# Mutations in a nanobody designed against PilT

The target was the twitching motility protein PilT from Actinomycetes.

Target sequence: MNQVAATVVDTDVFSLMYLRRANNDSRVAGWREYLTGRRVLISFQTRAEVLVGARSAQWGGRRMAETIEILDRTPTIRPDNEVVDAYAELAAECRRIGHGLQAREHTGDRWVAACAIAKRLDLLAGDAIYQGAPNLVVHS

Starting nanobody, numbered sequentially rather than by an antibody scheme: QLQLVESGGGLVQAGGSMRLSCAASRNIISFQMGWHRQAPGKQRELVAKIWGDSTYYADSVKGRFTISRDNTKNTVYLQMNSLKVEDTAVYYCAALDLETVTLYWGQGTQVTVSS

Modelled complex:
Amino acid sequence: MNQVAATVVDTDVFSLMYLRRANNDSRVAGWREYLTGRRVLISFQTRAEVLVGARSAQWGGRRMAETIEILDRTPTIRPDNEVVDAYAELAAECRRIGHGLQAREHTGDRWVAACAIAKRLDLLAGDAIYQGAPNLVVHS
Amino acid sequence: QLQLVESGGGLVQAGGSMRLSCAASRNIISFQMGWHRQAPGKQRELVAKIWGDSTYYADSVKGRFTISRDNTKNTVYLQMNSLKVEDTAVYYCAALDLETVTLYWGQGTQVTVSS
Repeated sequence: MNQVAATVVDTDVFSLMYLRRANNDSRVAGWREYLTGRRVLISFQTRAEVLVGARSAQWGGRRMAETIEILDRTPTIRPDNEVVDAYAELAAECRRIGHGLQAREHTGDRWVAACAIAKRLDLLAGDAIYQGAPNLVVHS
Repeated sequence: QLQLVESGGGLVQAGGSMRLSCAASRNIISFQMGWHRQAPGKQRELVAKIWGDSTYYADSVKGRFTISRDNTKNTVYLQMNSLKVEDTAVYYCAALDLETVTLYWGQGTQVTVSS
């Protein structure tokens, strides 16, 4: 089986595409079209955010098990040295240019972006915070 | 682990052609392979990539460069035609393992285009 491309998705895209049973988000159809023929990847940060959300919402055992299965079969970028280096460079540059990713409340978003940057991958993002981030190619 | 060794770089006149090779230490059929380049004082940029039967080219090289691979030789090629002075850079082979999401790089080969 040949693969056309690989794409990192942010937590919003991942959750709405693969974890929600039903949703009316108008972007999902476009995201499905974009992702057709592409390998979907996530950051380690996205896995953490999904699990935090599920535990905070007290999801039942069956729903939790289904979610973990989806996460376990999704290729996940680990915070290796390249990712850590990309994070540091991104954080410093965002401070220099005044990009919103510098803010403390966007630490998780910085990790997602750093994963994509380090692995030279595009990001399909539901969150507007990523727009204009240095060295990141963002689709929405 | 995967090791990548580039070869084929050197000096060429503008308008000339050059073919780069990237030898991989094991089969590359499941990898997304690519070429990047870094000119002095600039960031490393994507030039071309190949995965399965699909290819991608940066706008600056489209129509002039061709990426290809020979899975039986574990080798990726970059054919560079109509070379320009601005193509001068160190060219790096890259391999992305889509299962572990690990990115491997070669050591690079210098391409210098003189006017």

All structures and outcomes below were predicted rather than measured, and real binding may differ.

(1) Q32D+G52I ranked far worse than the starting design, which was retained. Gln32 in CDR1 had grazed the target's Ala5 and Ala6, and Gly52 in CDR2 its Gln3. The variant could not be placed reliably on the target, so its contacts offered no explanation, and neither mutation could be blamed alone.

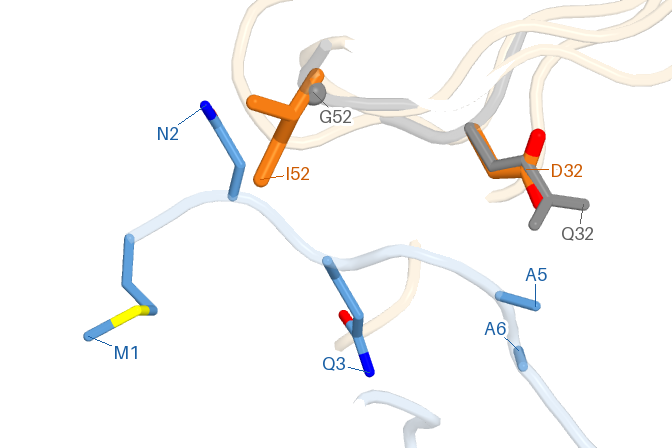
Q32D+G52I laid onto the earlier pose near target Gln3, Ala5 and Ala6, with old side chains gray, new ones orange and target residues blue. Dashes in these pictures mark polar contacts in a single prediction; the text counts only contacts that most of the models share.

(2) W51L+T102D ranked better and became the best design so far. In CDR2, Trp51 had lain across target Gln3, Val4 and Ala5, whereas leucine met only Val4. In CDR3, Thr102 had lacked a stable partner, but aspartate formed a salt bridge with target Arg78, despite the like charge of target Asp80 nearby. The binder's Gln32 gained a hydrogen bond to the target's Ala6 backbone, its Thr100 backbone bonded to target Arg78, and its Leu98 settled against target Arg39, although framework His36 left target Arg120. The salt bridge plausibly helped, but neither mutation was tested separately.

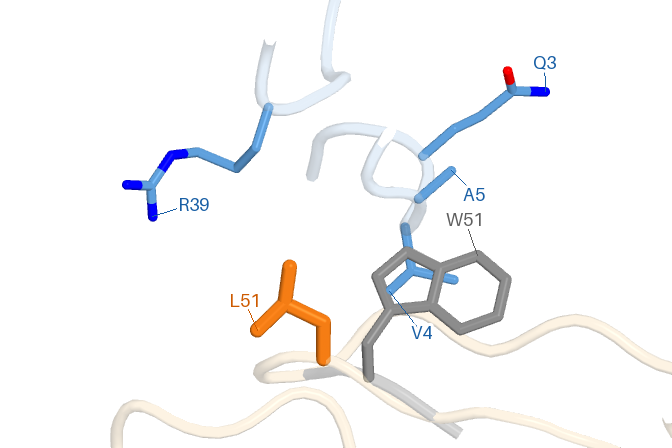
W51L beside target Gln3, Val4, Ala5 and Arg39.

(3) With K49D+L51I, the design ranked far worse, and both mutations were dropped. In CDR2, Lys49 had brushed target Val4 and Ala5, and Leu51 had rested on Val4. No dependable pose emerged, leaving it unclear whether the charge reversal or the altered branching was responsible.

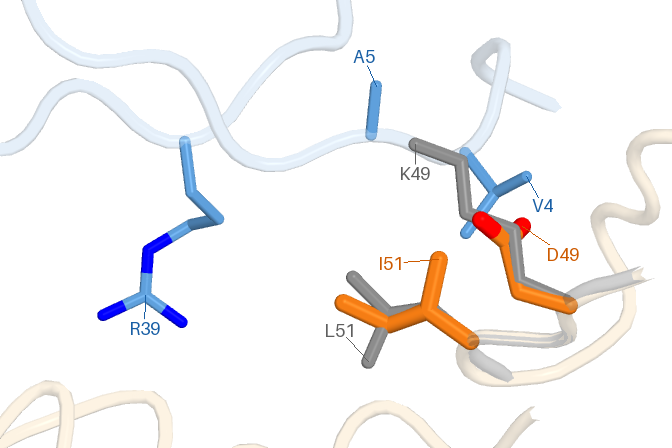
K49D+L51I laid onto the earlier pose near target Val4, Ala5 and Arg39.

(4) E99D left the ranking about the same and was not kept. The CDR3 glutamate had skimmed target Pro75, while the shorter aspartate paired with target Arg39, and binder Val101 gained packing against target Lys119. Here a new salt bridge brought no evident benefit.

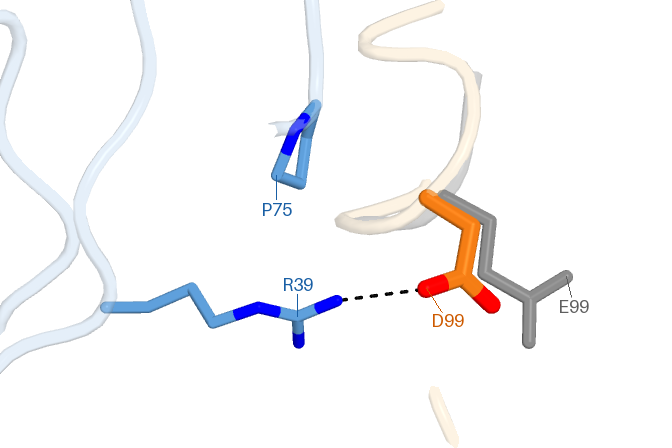
E99D with target Arg39 and Pro75.

(5) S30N ranked about level with the best design so far, which stood. Ser30 in CDR1 had made no consistent contact, and asparagine only just reached target Arg39, presumably too lightly to matter.

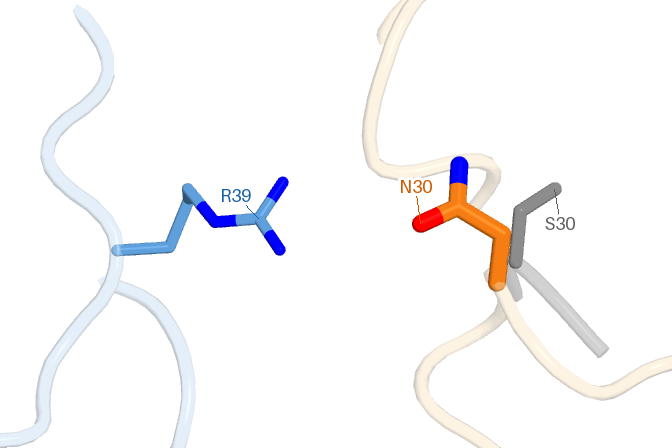
S30N near target Arg39.

(6) S54T made little difference to the ranking and was set aside. Ser54 in CDR2 had lain against target Gln3 and Val4. Threonine kept only the Gln3 contact, while framework His36 returned to target Arg120, perhaps an even exchange.

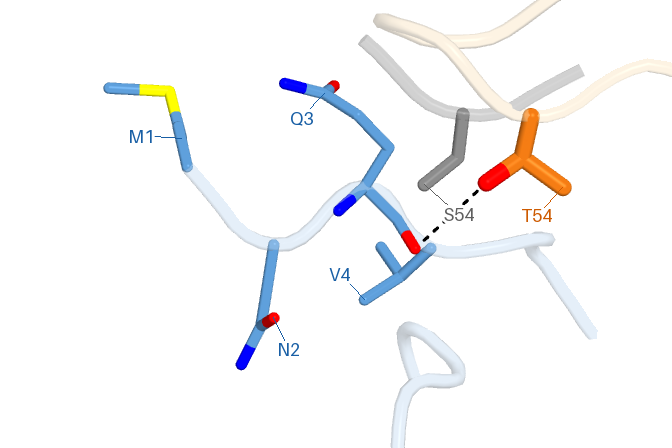
S54T alongside target Met1 to Val4.

(7) Q32I+D102E ranked about the same and was not adopted. Isoleucine gave up the hydrogen bond to the target's Ala6 backbone for glancing contacts with its Val4, Ala6 and Leu121. Glutamate preserved the bridge to target Arg78 and remained near target Asp80, suggesting that either acid could serve. Binder Lys49 and Ser54 gained hydrogen bonds to the backbones of target Arg120 and Ala5, respectively, and framework His36 met Arg120, possibly offsetting the lost bond.

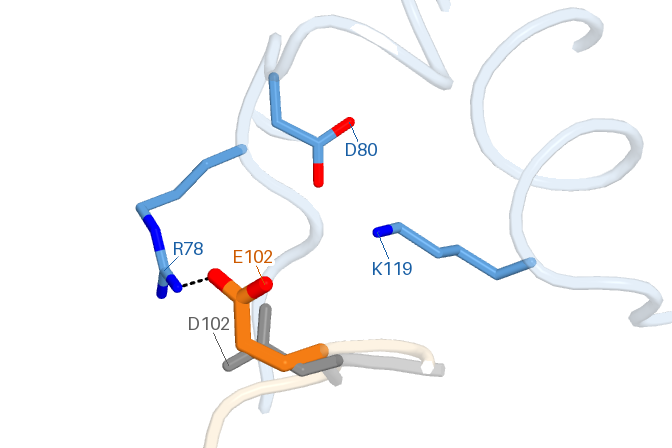
D102E with target Arg78, Asp80 and Lys119.

(8) After S54D the ranking was essentially unchanged, and serine stayed. Packing against target Gln3 and Val4 gave way to a faint contact with Ala5. Together with trial 6, this suggested that binder position 54 tolerated several small polar residues.

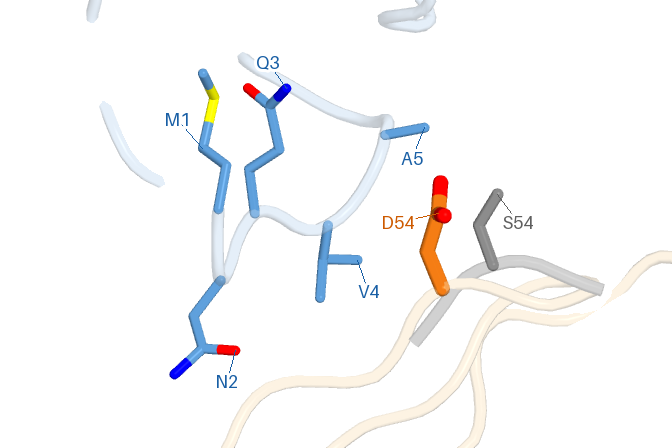
S54D alongside target Met1 to Ala5.

(9) S54L+L98F ranked far worse and was discarded. Binder Leu54 kept target Val4 but lost Gln3, while Phe98 in CDR3 added target Ala6 to the existing Arg39 contact. Binder Gln32 lost its bond to the target's Ala6 backbone and leaned on Val4 instead. The bulkier side chains may have crowded the target's N-terminal segment, though their effects could not be separated.

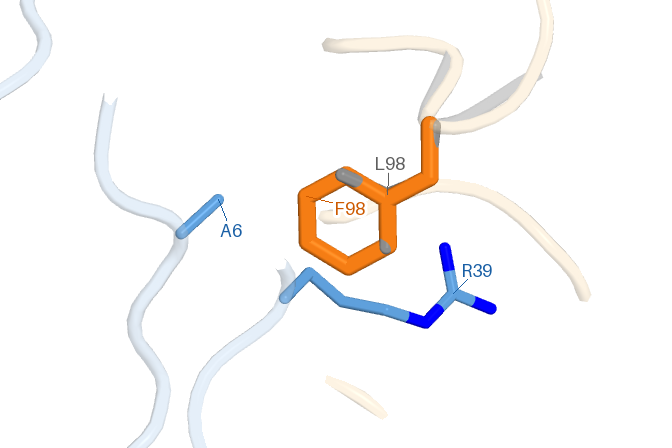
L98F beside target Ala6 and Arg39.

(10) S30N+G52D ranked better, and both mutations were carried forward. Neither binder position had held a steady contact. Asparagine again just reached target Arg39, while aspartate formed a salt bridge with it. Since S30N alone had been neutral, the gain probably came from placing an acid beside this positively charged strand residue, with or without help from the asparagine.

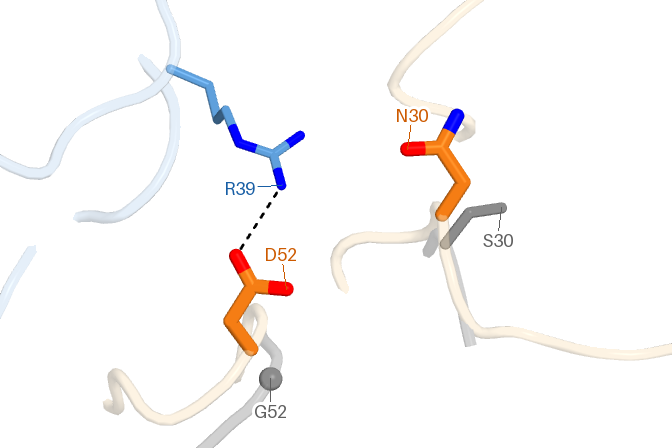
S30N+G52D with target Arg39.

(11) The variant L51V+L98I ranked worse and went no further. Both binder leucines had been resting against target Arg39. Valine moved to target Val4 and Ala5, and isoleucine touched Val4 and Ala6 as well as Arg39. The pose shifted: binder Asp52 gained contacts with target Gln3 and the Val4 backbone, but hydrogen bonds from binder Gln32 to target Ala6 and from the binder's Val101 backbone to target Lys119 disappeared. Side chains branching close to the backbone may have fitted less well than leucine at one or both sites.

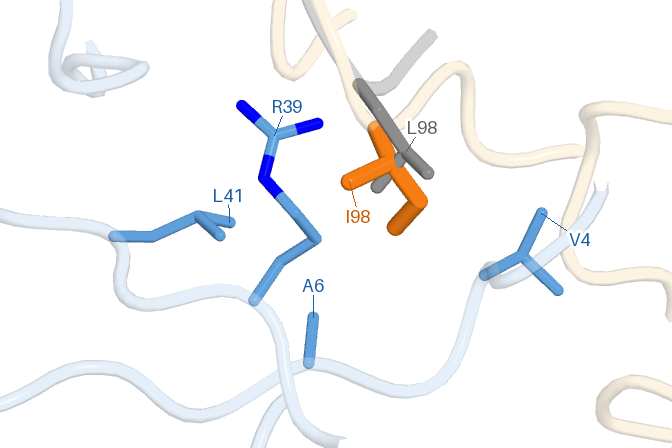
L98I among target Val4, Ala6, Arg39 and Leu41.

(12) Q32K+E99D ranked far worse, leaving the best design so far in place. Lysine lay against target Val4 without glutamine's bond to the Ala6 backbone. Binder Asp99 skimmed target Pro75, as glutamate had, and this time only grazed target Arg39. E99D had been neutral in an earlier design, so lysine was the likelier cause, perhaps because its charge suited the nonpolar surroundings poorly.

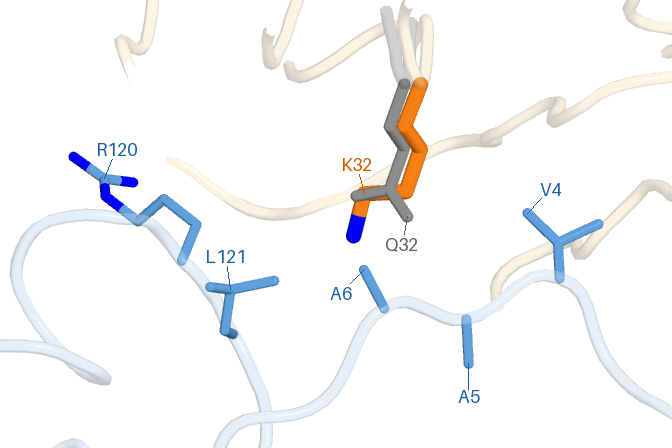
Q32K near target Val4, Ala6, Arg120 and Leu121.

(13) Q32L ranked better and was incorporated into the best design so far. Leucine also exchanged the bond to target Ala6 for packing on Val4, but carried no charge. Binder Lys49 and Ser54 gained hydrogen bonds to the backbones of target Arg120 and Ala5, and binder Leu96 replaced Leu103 against target Lys119. A hydrophobic side chain apparently suited this patch, although the neutral result with isoleucine in trial 7 suggested that shape or accompanying residues also mattered.

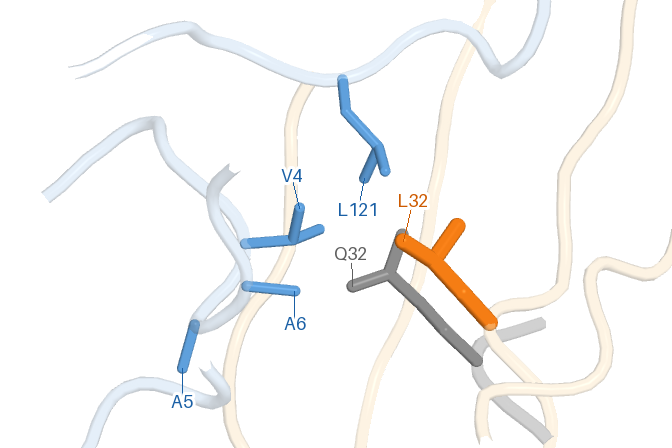
Q32L among target Val4, Ala5, Ala6 and Leu121.

(14) With Y56I the design ranked worse, so tyrosine was retained. Either residue at this CDR2 position lay against target Asn2. With isoleucine, however, the binder's Tyr57 backbone and framework Lys62 lost their contacts with Asn2, and its Ser54 lost the bond to target Ala5. The aromatic ring may have held the target's N-terminus in position for these neighbours.

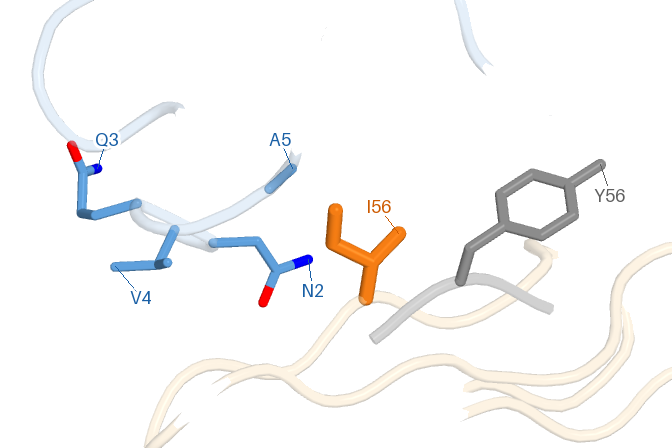
Y56I alongside target Asn2 to Ala5.

(15) Y56N+L96D ranked far worse and was rejected. Binder Tyr56 had contacted target Asn2, and Leu96 in CDR3 had nestled against target Lys119 and Leu121. The variant had no trustworthy pose. Losing the ring or putting a charge against a leucine could each have been costly, but the trial did not distinguish them.

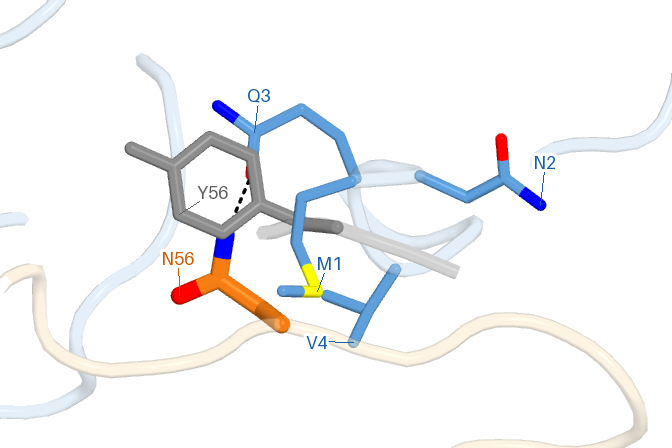
Y56N laid onto the earlier pose near target Met1 to Val4.

(16) L32Q+L51S ranked far worse and was not taken up. Glutamine traded packing on target Val4 for its former bond to Ala6. Binder Leu51 had covered target Ala5, Ala6 and Arg39, whereas serine met only Val4. The binder's Asn30, Lys49 and Ser54 lost hydrogen bonds to target Arg39, Arg120 and Ala5, respectively, though its Leu103 regained target Lys119. Reversing trial 13 probably explained part of the decline, and the small polar serine the remainder.

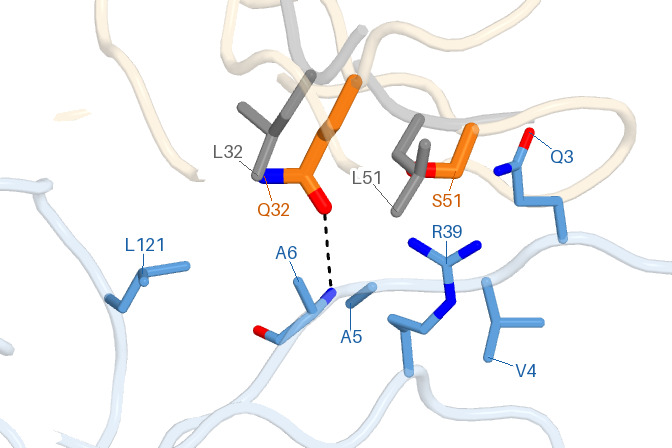
L32Q+L51S with target Val4, Ala5, Ala6 and Arg39.

The best design overall came from trial 13. It carried S30N+Q32L+W51L+G52D+T102D, ranked far better than the start and had a confidently predicted interface.

Final sequence: QLQLVESGGGLVQAGGSMRLSCAASRNIINFLMGWHRQAPGKQRELVAKILDDSTYYADSVKGRFTISRDNTKNTVYLQMNSLKVEDTAVYYCAALDLETVDLYWGQGTQVTVSS

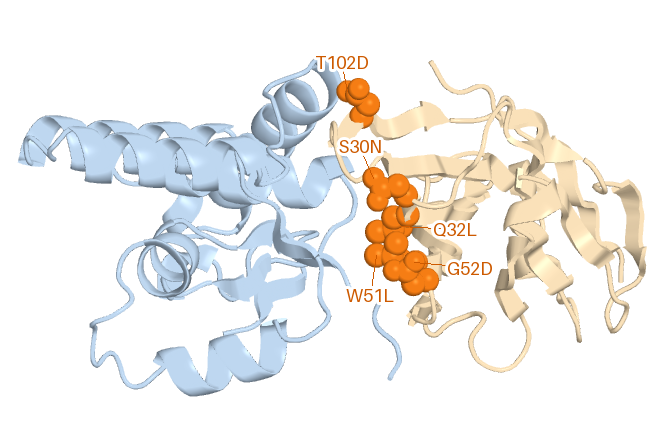
The final complex, with the target pale blue, the binder pale orange and side chains that differ from the start as orange spheres.

Along the target's N-terminal segment, the predictions favored leucines at binder positions 32 and 51, tyrosine at 56 and a small polar residue at 54. Near target Arg39, they favored leucine at binder position 98 and an acid at 52, although in the final model the polar contact with Arg39 came from binder Asn30. In CDR3, they favored an acid at 102 facing target Arg78, with binder Leu96 against target Lys119 and Leu121, and binder Val101 against target Leu41 and Pro75 to Ile77. Binder Lys49, His36 and Trp105 met target Arg120, though the last two, like Val101, were never varied. The predictions disfavored replacing binder Tyr56, as well as combinations that put a charge at 32, an acid at 49 or 96, added bulk at 54 and 98, or isoleucine, valine or serine at 51.